The target was a bacterial HNH endonuclease: MAMARHKSRRDFLTGEDFLKAEREKARKLRQTKWWRRKCASGICYYCGRKFKPSELTMDHLIPLAQGGKSVRENLVPACKECNNKKKYLMPWEWDEYLARLKGGTNES

The starting binder was a nanobody, numbered sequentially along its chain: QVQLQESGGGLVQPGGSLRLSCAASGDISSLLGMGWYRQSPGKQRELVATILSEGGANHVYSVKGRFTISRENAKNAWYLQMNSLKPEDTGVYYCHAVHRSGRNSWGQGTQVTVSS

Predicted starting complex, target first:
Amino acid sequence: MAMARHKSRRDFLTGEDFLKAEREKARKLRQTKWWRRKCASGICYYCGRKFKPSELTMDHLIPLAQGGKSVRENLVPACKECNNKKKYLMPWEWDEYLARLKGGTNES
Amino acid sequence: QVQLQESGGGLVQPGGSLRLSCAASGDISSLLGMGWYRQSPGKQRELVATILSEGGANHVYSVKGRFTISRENAKNAWYLQMNSLKPEDTGVYYCHAVHRSGRNSWGQGTQVTVSS
């Protein structure tokens, strides 16, 4: 692990202040009627299972680490399990997880 | 379903430039964002740049100032302009897209070789 860079401004341009700003936008959006309505059905966007609206998390379809922004088009309600899987899986592993949620059967 | 096809790779000298193109076909209305990944020999595929459907480009630190991602909505295409190329930029570059479902799509990859 190379930790040679200590200059905060250049490291910031790789994501630190961007991430902080986008997390703040997400926090504000969670307080809106728009987000409450989006969670109202209780349906996880990924697995389709039903939860209490309060159990749904705000997930970024394109993660903040990949440059995704906290805008309505990029935000979906997800259960904790799906949110955690998406956070820790590589993109190709995530695709496989999603395929398993849909039953995984492909017709040729 | 979305199909992605890269073009524009090749052999170039250090300091040179290349422009990669990605053309998308199929159910392109489902795309939320696009990008480029690369894979150097012996390493995992890594993110290079992203661009969202509503705009906004981001580049990883190692290519910032040298690479520029852009998109052309009318052609359902996005590009990676690569300037000031270095040998460490050598690798297979993959066109990438994120669907509204949260799934990812990948092209087959295009080889970029930066060598004296």
């Amino acid at each position: 692990m190379a930790m040679a860079r200590h200059k905060s401004r250049r490291d910031f341009l790789t994501g630190e202040d961007f991430l902080k700003a986008e997390r703040e936008k997400a926090r504000k959006l969670r307080q809106t009627k728009w987000w409450r309505r989006k969670c109202a059905s209780g349906i996880c966007y990924y697995c389709g299972r039903k939860f209490k609206p309060s159990e749904l998390t705000m997930d970024h379809l394109i993660p903040l680490a990949q440059g995704g922004k906290s805008v309505r088009e990029n935000l979906v309600p997800a259960c904790k399990e799906c949110n955690n899987k998406k956070k820790y899986l590589m993109p190709w592993e995530w695709d496989e997880y999603l395929a398993r949620l849909k039953g995984g059967t492909n017709e040729s | 379903q979305v199909q992605l096809q890269e073009s524009g790779g090749g052999l170039v000298q250090p300091g040179g430039s290349l422009r990669l193109s990605c053309a998308a076909s199929g159910d392109i209305s489902s795309l939320l964002g696009m990008g480029w990944y690369r894979q150097s020999p012996g390493k995992q595929r890594e993110l290079v740049a992203t661009i969202l459907s509503e705009g906004g480009a981001n580049h990883v630190y190692s290519v910032k100032g040298r690479f520029t991602i852009s998109r052309e909505n009318a052609k359902n295409a996005w590009y990676l302009q690569m300037n000031s190329l270095k040998p460490e930029d050598t690798g297979v570059y993959y066109c990438h897209a994120v669907h509204r479902s949260g799934r990812n799509s990948w092209g087959q990859g295009t080889q970029v070789t930066v060598s004296s």

Every structure and every effect on binding described here was predicted by computation, and none was measured.

## Round 1: The CDR3 loop

We begin with S101V + G102L + R103K, whose predicted effect was strongly negative. In the starting design, binder Ser101 only grazed the target, Gly102 made a backbone hydrogen bond to target Trp94, and Arg103 rested against target Leu98. The variant could not be placed on the target with confidence. Glycine allows backbone shapes that leucine resists, so the loop may have been distorted, but any of the changes could have been responsible.

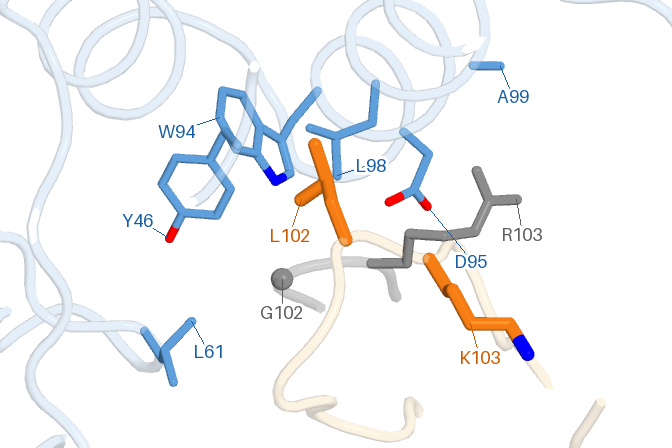
G102L and R103K are overlaid on the earlier pose near target Trp94, Asp95 and Leu98, with old side chains gray, new ones orange and target residues blue. Dashes in these pictures mark polar contacts in a single prediction; the discussion ignores those that don't recur across predictions.

## Round 2: Positions 32, 52 and 101

With L32N + L52H + S101D, predicted binding was greatly reduced. The binder's Leu32, in CDR1, had lain against target Leu61, Ile62 and Glu73, while its Leu52, in CDR2, met Ile62 and Lys69. No reliable pose remained. Polar replacements plausibly suited that hydrophobic patch poorly, although the new charge at position 101 could also have mattered.

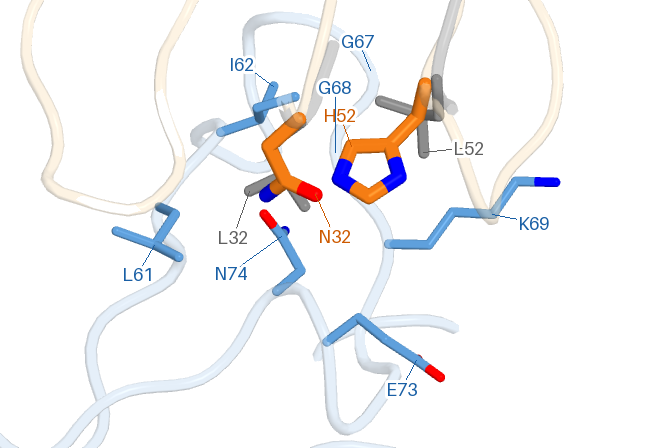
L32N and L52H are superimposed on the earlier pose beside target Leu61, Ile62, Lys69 and Glu73.

## Round 3: Positions 52, 101 and 104

L52R + S101R + N104S came out far behind in the prediction, with no dependable placement. An arginine at binder position 52 would bring positive charge close to target Lys69. Meanwhile, serine replaced CDR3's Asn104, which had hydrogen bonded to target Asp95 and the backbone of Pro91. Either could have hurt, as could the bulkier residue at 101.

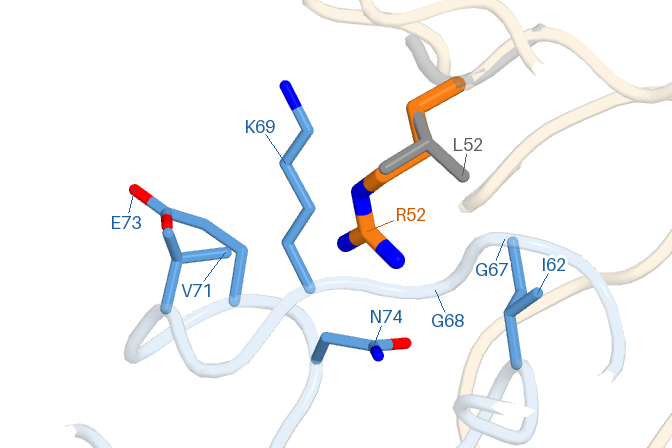
L52R is shown on the earlier pose, near target Ile62, Lys69 and Glu73.

## Round 4: Positions 50, 54 and 104

T50K + E54M + N104I brought a large predicted loss. In CDR2, Thr50 had hydrogen bonded to the backbone of target Gln66; lysine still bonded to that residue, and position 54 made no lasting contact before or after. Binder Ile104 kept its backbone bond to target Asp95, but its hydrocarbon side chain could not reproduce asparagine's hydrogen bonds. The pose moved, and a new salt bridge from binder Arg103 to Asp95 apparently did not compensate.

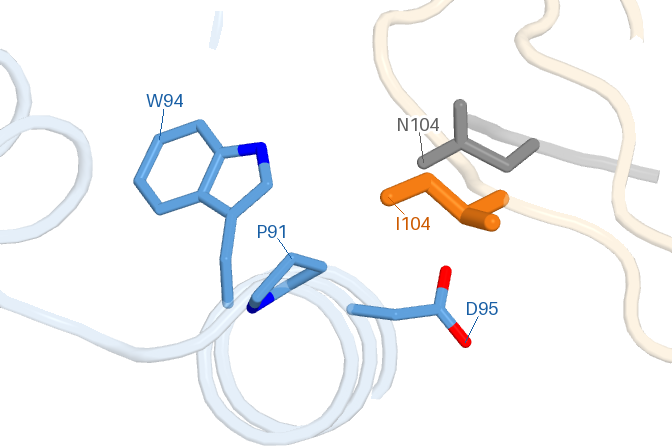
N104I is shown with target Pro91, Trp94 and Asp95.

## Round 5: Position 54

Next came E54D alone, and predicted binding was improved. The binder's glutamate had found no steady partner, whereas aspartate formed a salt bridge with target Lys69. Both carry the same charge, so the shorter side chain probably held it in a better place. This became the working design.

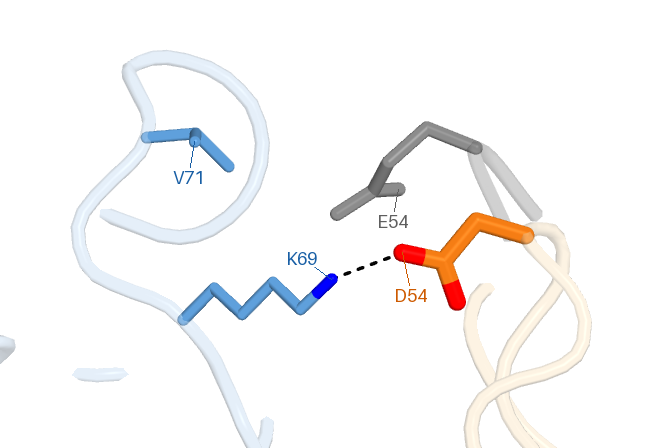
E54D is shown beside target Lys69 and Val71.

## Round 6: Positions 50, 100 and 102

The modelled interaction got much weaker with T50V + R100K + G102F. Binder Val50 touched target Gln66 but lacked threonine's hydroxyl for the hydrogen bond. Lys100 preserved the backbone bond that Arg100 had made to target Tyr45. Phe102 reached target Tyr45, Tyr46 and Leu98, yet the bond to Trp94 disappeared, as did binder Asn104's bond to Pro91 and its backbone bond to Asp95. New contacts seemed a poor exchange for the established hydrogen bonds.

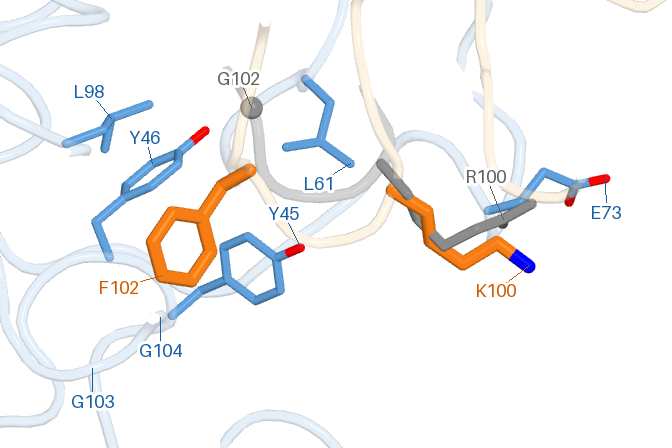
G102F and R100K are shown near target Tyr45, Tyr46, Glu73 and Leu98.

## Round 7: Positions 32, 54 and 103

For L32Y + D54S + R103S, the predicted effect was heavily negative. Binder Tyr32 kept contact with target Ile62 but traded Leu61 for Asn74. Uncharged Ser54 gave up the salt bridge to target Lys69, and little Ser103 hardly reached Leu98. Each change removed a contact, so the blame could not be divided.

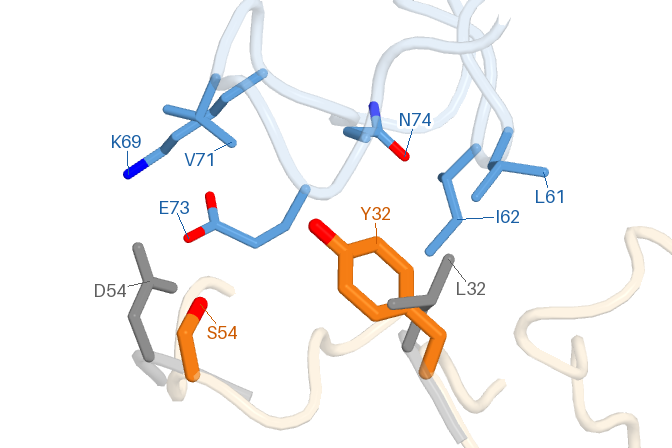
L32Y and D54S are shown with target Leu61, Ile62, Lys69 and Asn74.

## Round 8: Positions 54, 98 and 102

D54E + V98T + G102S fell behind the working design in the prediction. Binder Glu54 merely brushed target Lys69, consistent with round 5. In CDR3, the more polar Thr98 lost most of valine's contact with target Ile62. Ser102 retained the backbone bond to target Trp94, added a side-chain bond to it and touched Tyr46. Its own effect stayed hidden among the other changes.

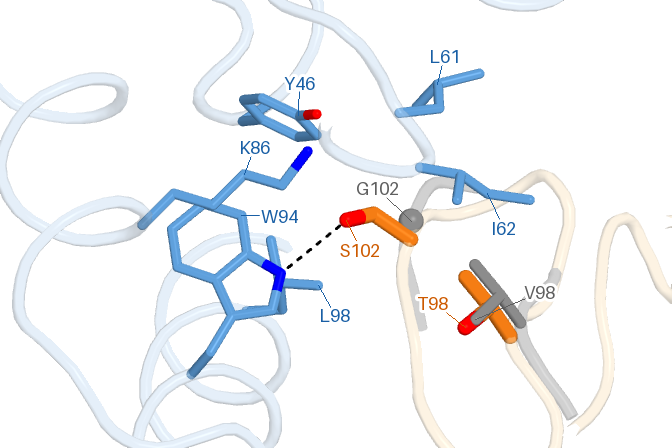
G102S and V98T are shown near target Tyr46, Ile62 and Trp94.

## Round 9: Position 33

G33D, on its own, produced a large predicted loss. The binder's Gly33, in CDR1, had only skimmed target Ile62, and with aspartate there the pose became uncertain. There may have been no room for a side chain, or no partner for a charge beside that hydrophobic residue. Even a position with little contact can be tightly constrained.

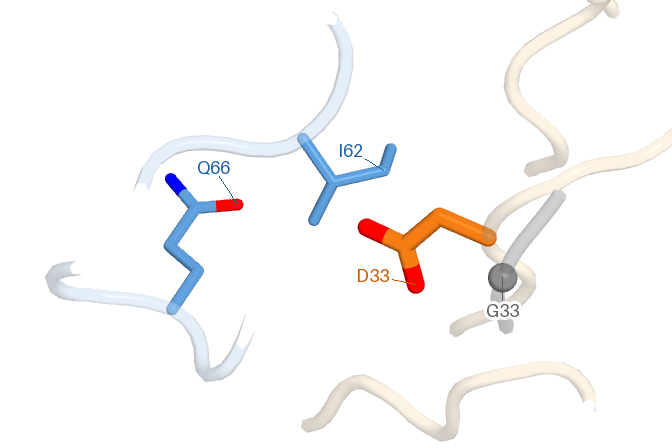
G33D is shown next to target Ile62 and Gln66.

## Round 10: Positions 52, 58 and 103

L52T + N58F + R103H came out ahead in the prediction. In CDR2, Asn58 had only light contacts, while phenylalanine's broad ring settled against target Gln66 and Gly67. Binder Thr52 made less contact than leucine had, and His103 kept arginine's contact with target Leu98. Elsewhere, target Glu73 gained contact with binder Leu32, a hydrogen bond from Ser53 and a salt bridge with Arg100. The gain belonged to the combination, and all three changes were carried forward.

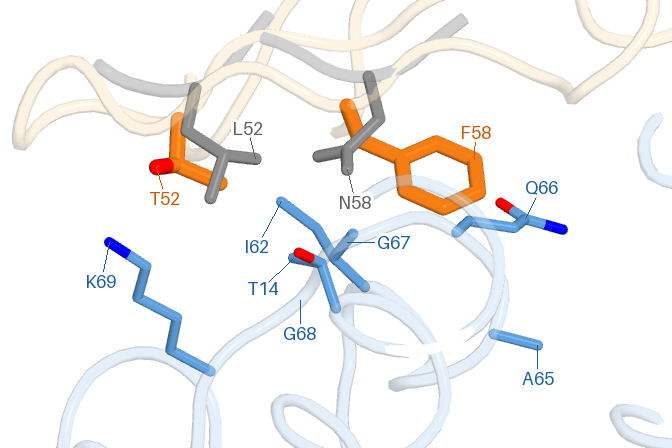
N58F and L52T are shown with target Ile62, Gln66, Gly67 and Lys69.

## Round 11: Position 28

With I28V, predicted binding was reduced. Neither isoleucine nor valine at this CDR1 position stayed in touch with the target, so the contacts offered no explanation.

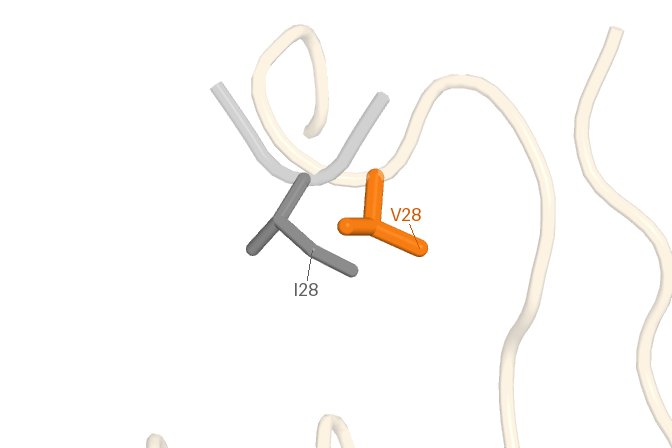
I28V is shown with no target residue close enough to draw.

## Round 12: Positions 100, 101 and 104

R100F + S101G + N104F left the modelled interaction far weaker and the pose unresolved. Phenylalanine could supply neither binder Arg100's salt bridge to target Glu73 nor Asn104's side-chain bonds to Pro91 and Asp95. Glycine at 101 may also have loosened CDR3, though these effects were not separated.

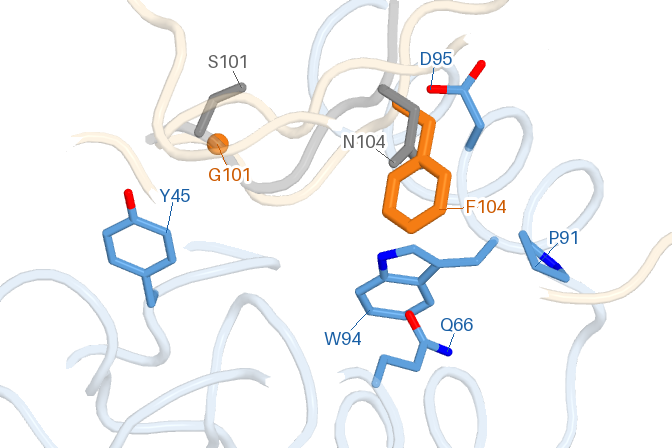
N104F and S101G are shown near target Tyr45, Pro91, Trp94 and Asp95.

## Round 13: Position 104

Tested by itself, N104S gave a large predicted loss. The binder's serine still hydrogen bonded to target Asp95 but no longer to the backbone of Pro91. Binder Ser53 also lost its bond to target Glu73, while Trp106 gained one to Asp95. Being polar was apparently not enough at 104: asparagine's longer amide could span both partners, which also fitted the earlier variants there.

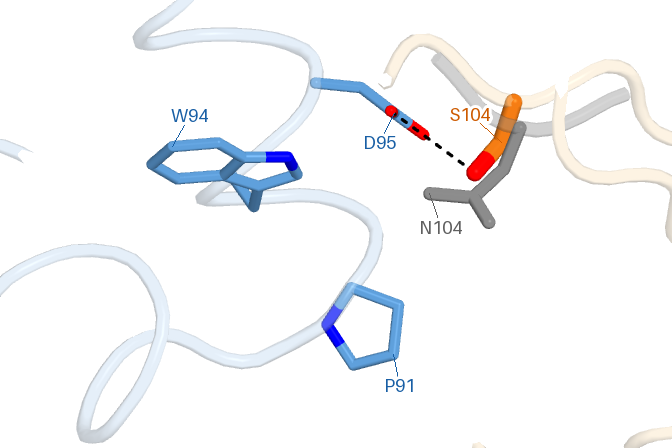
N104S is shown with target Pro91, Trp94 and Asp95.

## Round 14: Position 58

The predicted effect of F58N was negative. The binder's restored asparagine touched target Thr14 and Gly67 but not Gln66. The pose shifted, and the contacts of binder Leu32, Ser53 and Arg100 with target Glu73 vanished. This isolated one part of round 10, suggesting that the ring helped seat the binder so that other residues could reach Glu73.

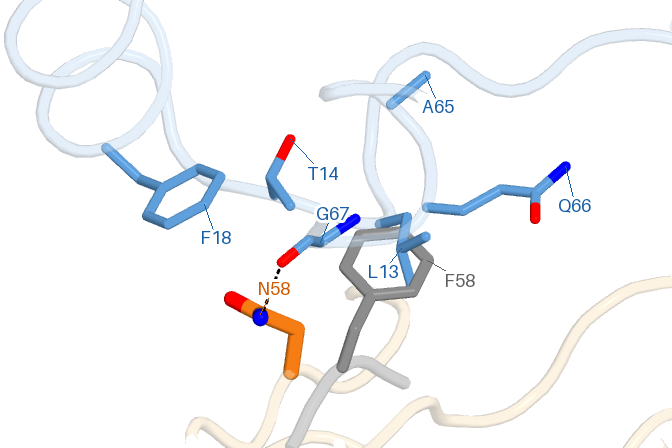
F58N is shown near target Thr14, Gln66 and Gly67.

## Round 15: Positions 28, 31 and 56

I28V + L31I + G56S made the modelled interaction stronger. Neither CDR1 position held a contact before or after. In CDR2, Gly56 had scarcely met target Lys69, whereas serine offered it a hydrogen bond. The pose adjusted, with binder Phe58 leaving target Gln66 for Leu13 and Thr14, and Thr50 fitting closer against Gln66. Ser56 was a plausible contributor, particularly as I28V alone had been unfavorable, but it was not added separately. The whole set entered the working design.

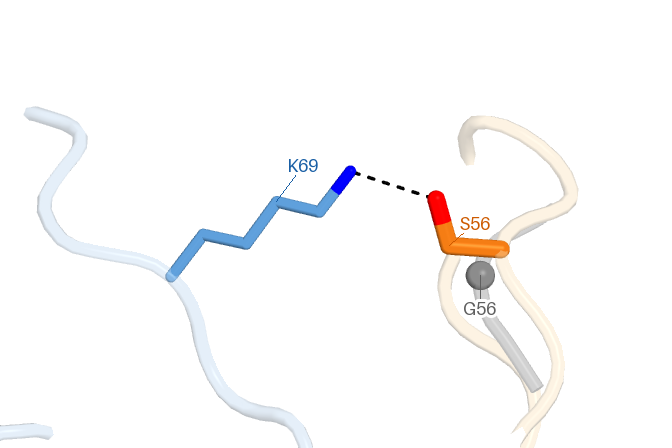
G56S is shown beside target Lys69.

## Round 16: Position 56

S56N resulted in a predicted loss. The binder's asparagine leaned against target Lys69 but hydrogen bonded to the backbone of Gly67 instead. Binder Phe58 returned to target Gln66, leaving Leu13 and Thr14, and Leu32 lost Glu73. Serine's compact hydroxyl seemed better placed to engage the lysine.

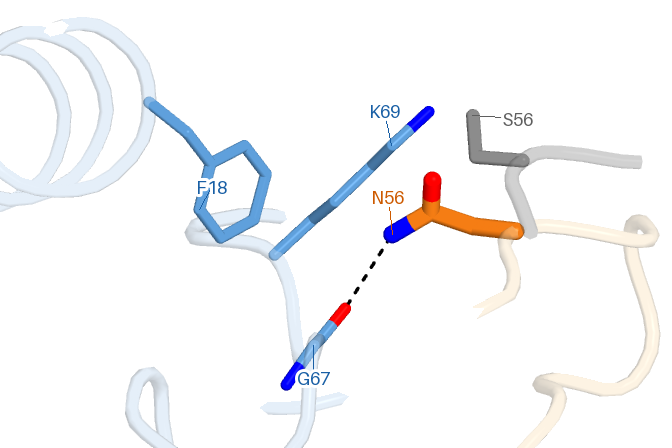
S56N is shown with target Phe18, Gly67 and Lys69.

## Round 17: Positions 50, 58 and 102

With T50N + F58L + G102W, predicted binding dropped sharply. Binder Asn50 kept the bond to target Gln66's backbone but lost threonine's close fit against Leu13 and Gln66. Leu58 touched target Leu13, Thr14 and Gln66, without the ring's reach to Phe18 and Gly67. Trp102 met target Tyr45, Leu98 and Lys102 but, like phenylalanine earlier, forfeited the backbone bond to Trp94. The pose moved and binder Arg100's salt bridge broke, leaving several possible causes.

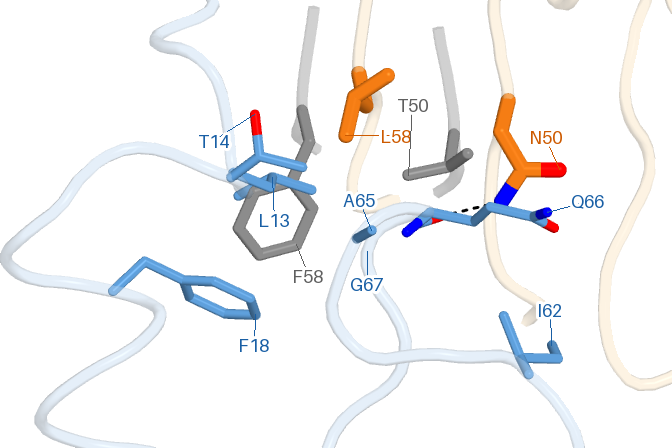
F58L and T50N are shown near target Leu13, Thr14, Phe18, Gln66 and Gly67.

## What the target asked for

The best design came from round 15 and stood far ahead of the start in the prediction. It carried I28V + L31I + L52T + E54D + G56S + N58F + R103H.

Its sequence was: QVQLQESGGGLVQPGGSLRLSCAASGDVSSILGMGWYRQSPGKQRELVATITSDGSAFHVYSVKGRFTISRENAKNAWYLQMNSLKPEDTGVYYCHAVHRSGHNSWGQGTQVTVSS

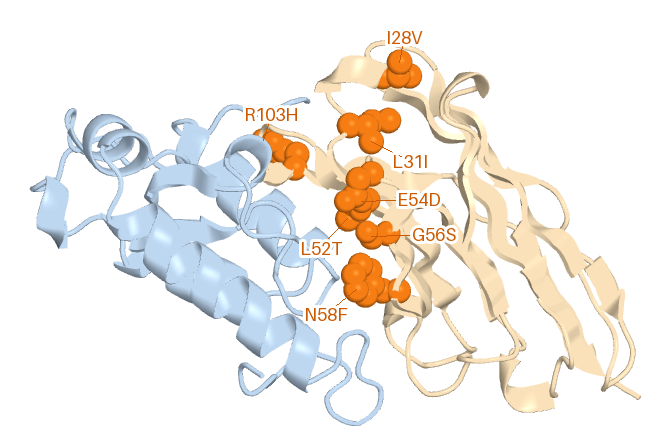
The final complex is shown with the target pale blue, the binder pale orange and the side chains that differ from the start as orange spheres.

In CDR2, the predictions favored short polar partners for target Lys69, namely Asp54 and Ser56, and an aromatic ring at 58 against target Leu13, Thr14, Phe18 and Gly67. In CDR3, they favored Asn104 bridging target Pro91 and Asp95. Single changes supported each of these choices.

Other preferences rested on combined changes and were less certain. The best design kept hydrophobic Leu32 and Val98 against target Ile62, Thr50 bonded to Gln66, Arg100 paired with Glu73, and Gly102 bonded to Trp94. Its framework contributed too, with Tyr37, Arg45 and Trp106 around target Pro91 and Trp92, and residues 60 to 62 along target Asp11 to Leu13.

The predictions argued against aspartate at binder position 33, longer side chains at 54 or 56, replacing Asn104 and, more tentatively, bulk at 102. Overall, they favored side chains sized to meet a specific partner while leaving the existing hydrogen bonds in place.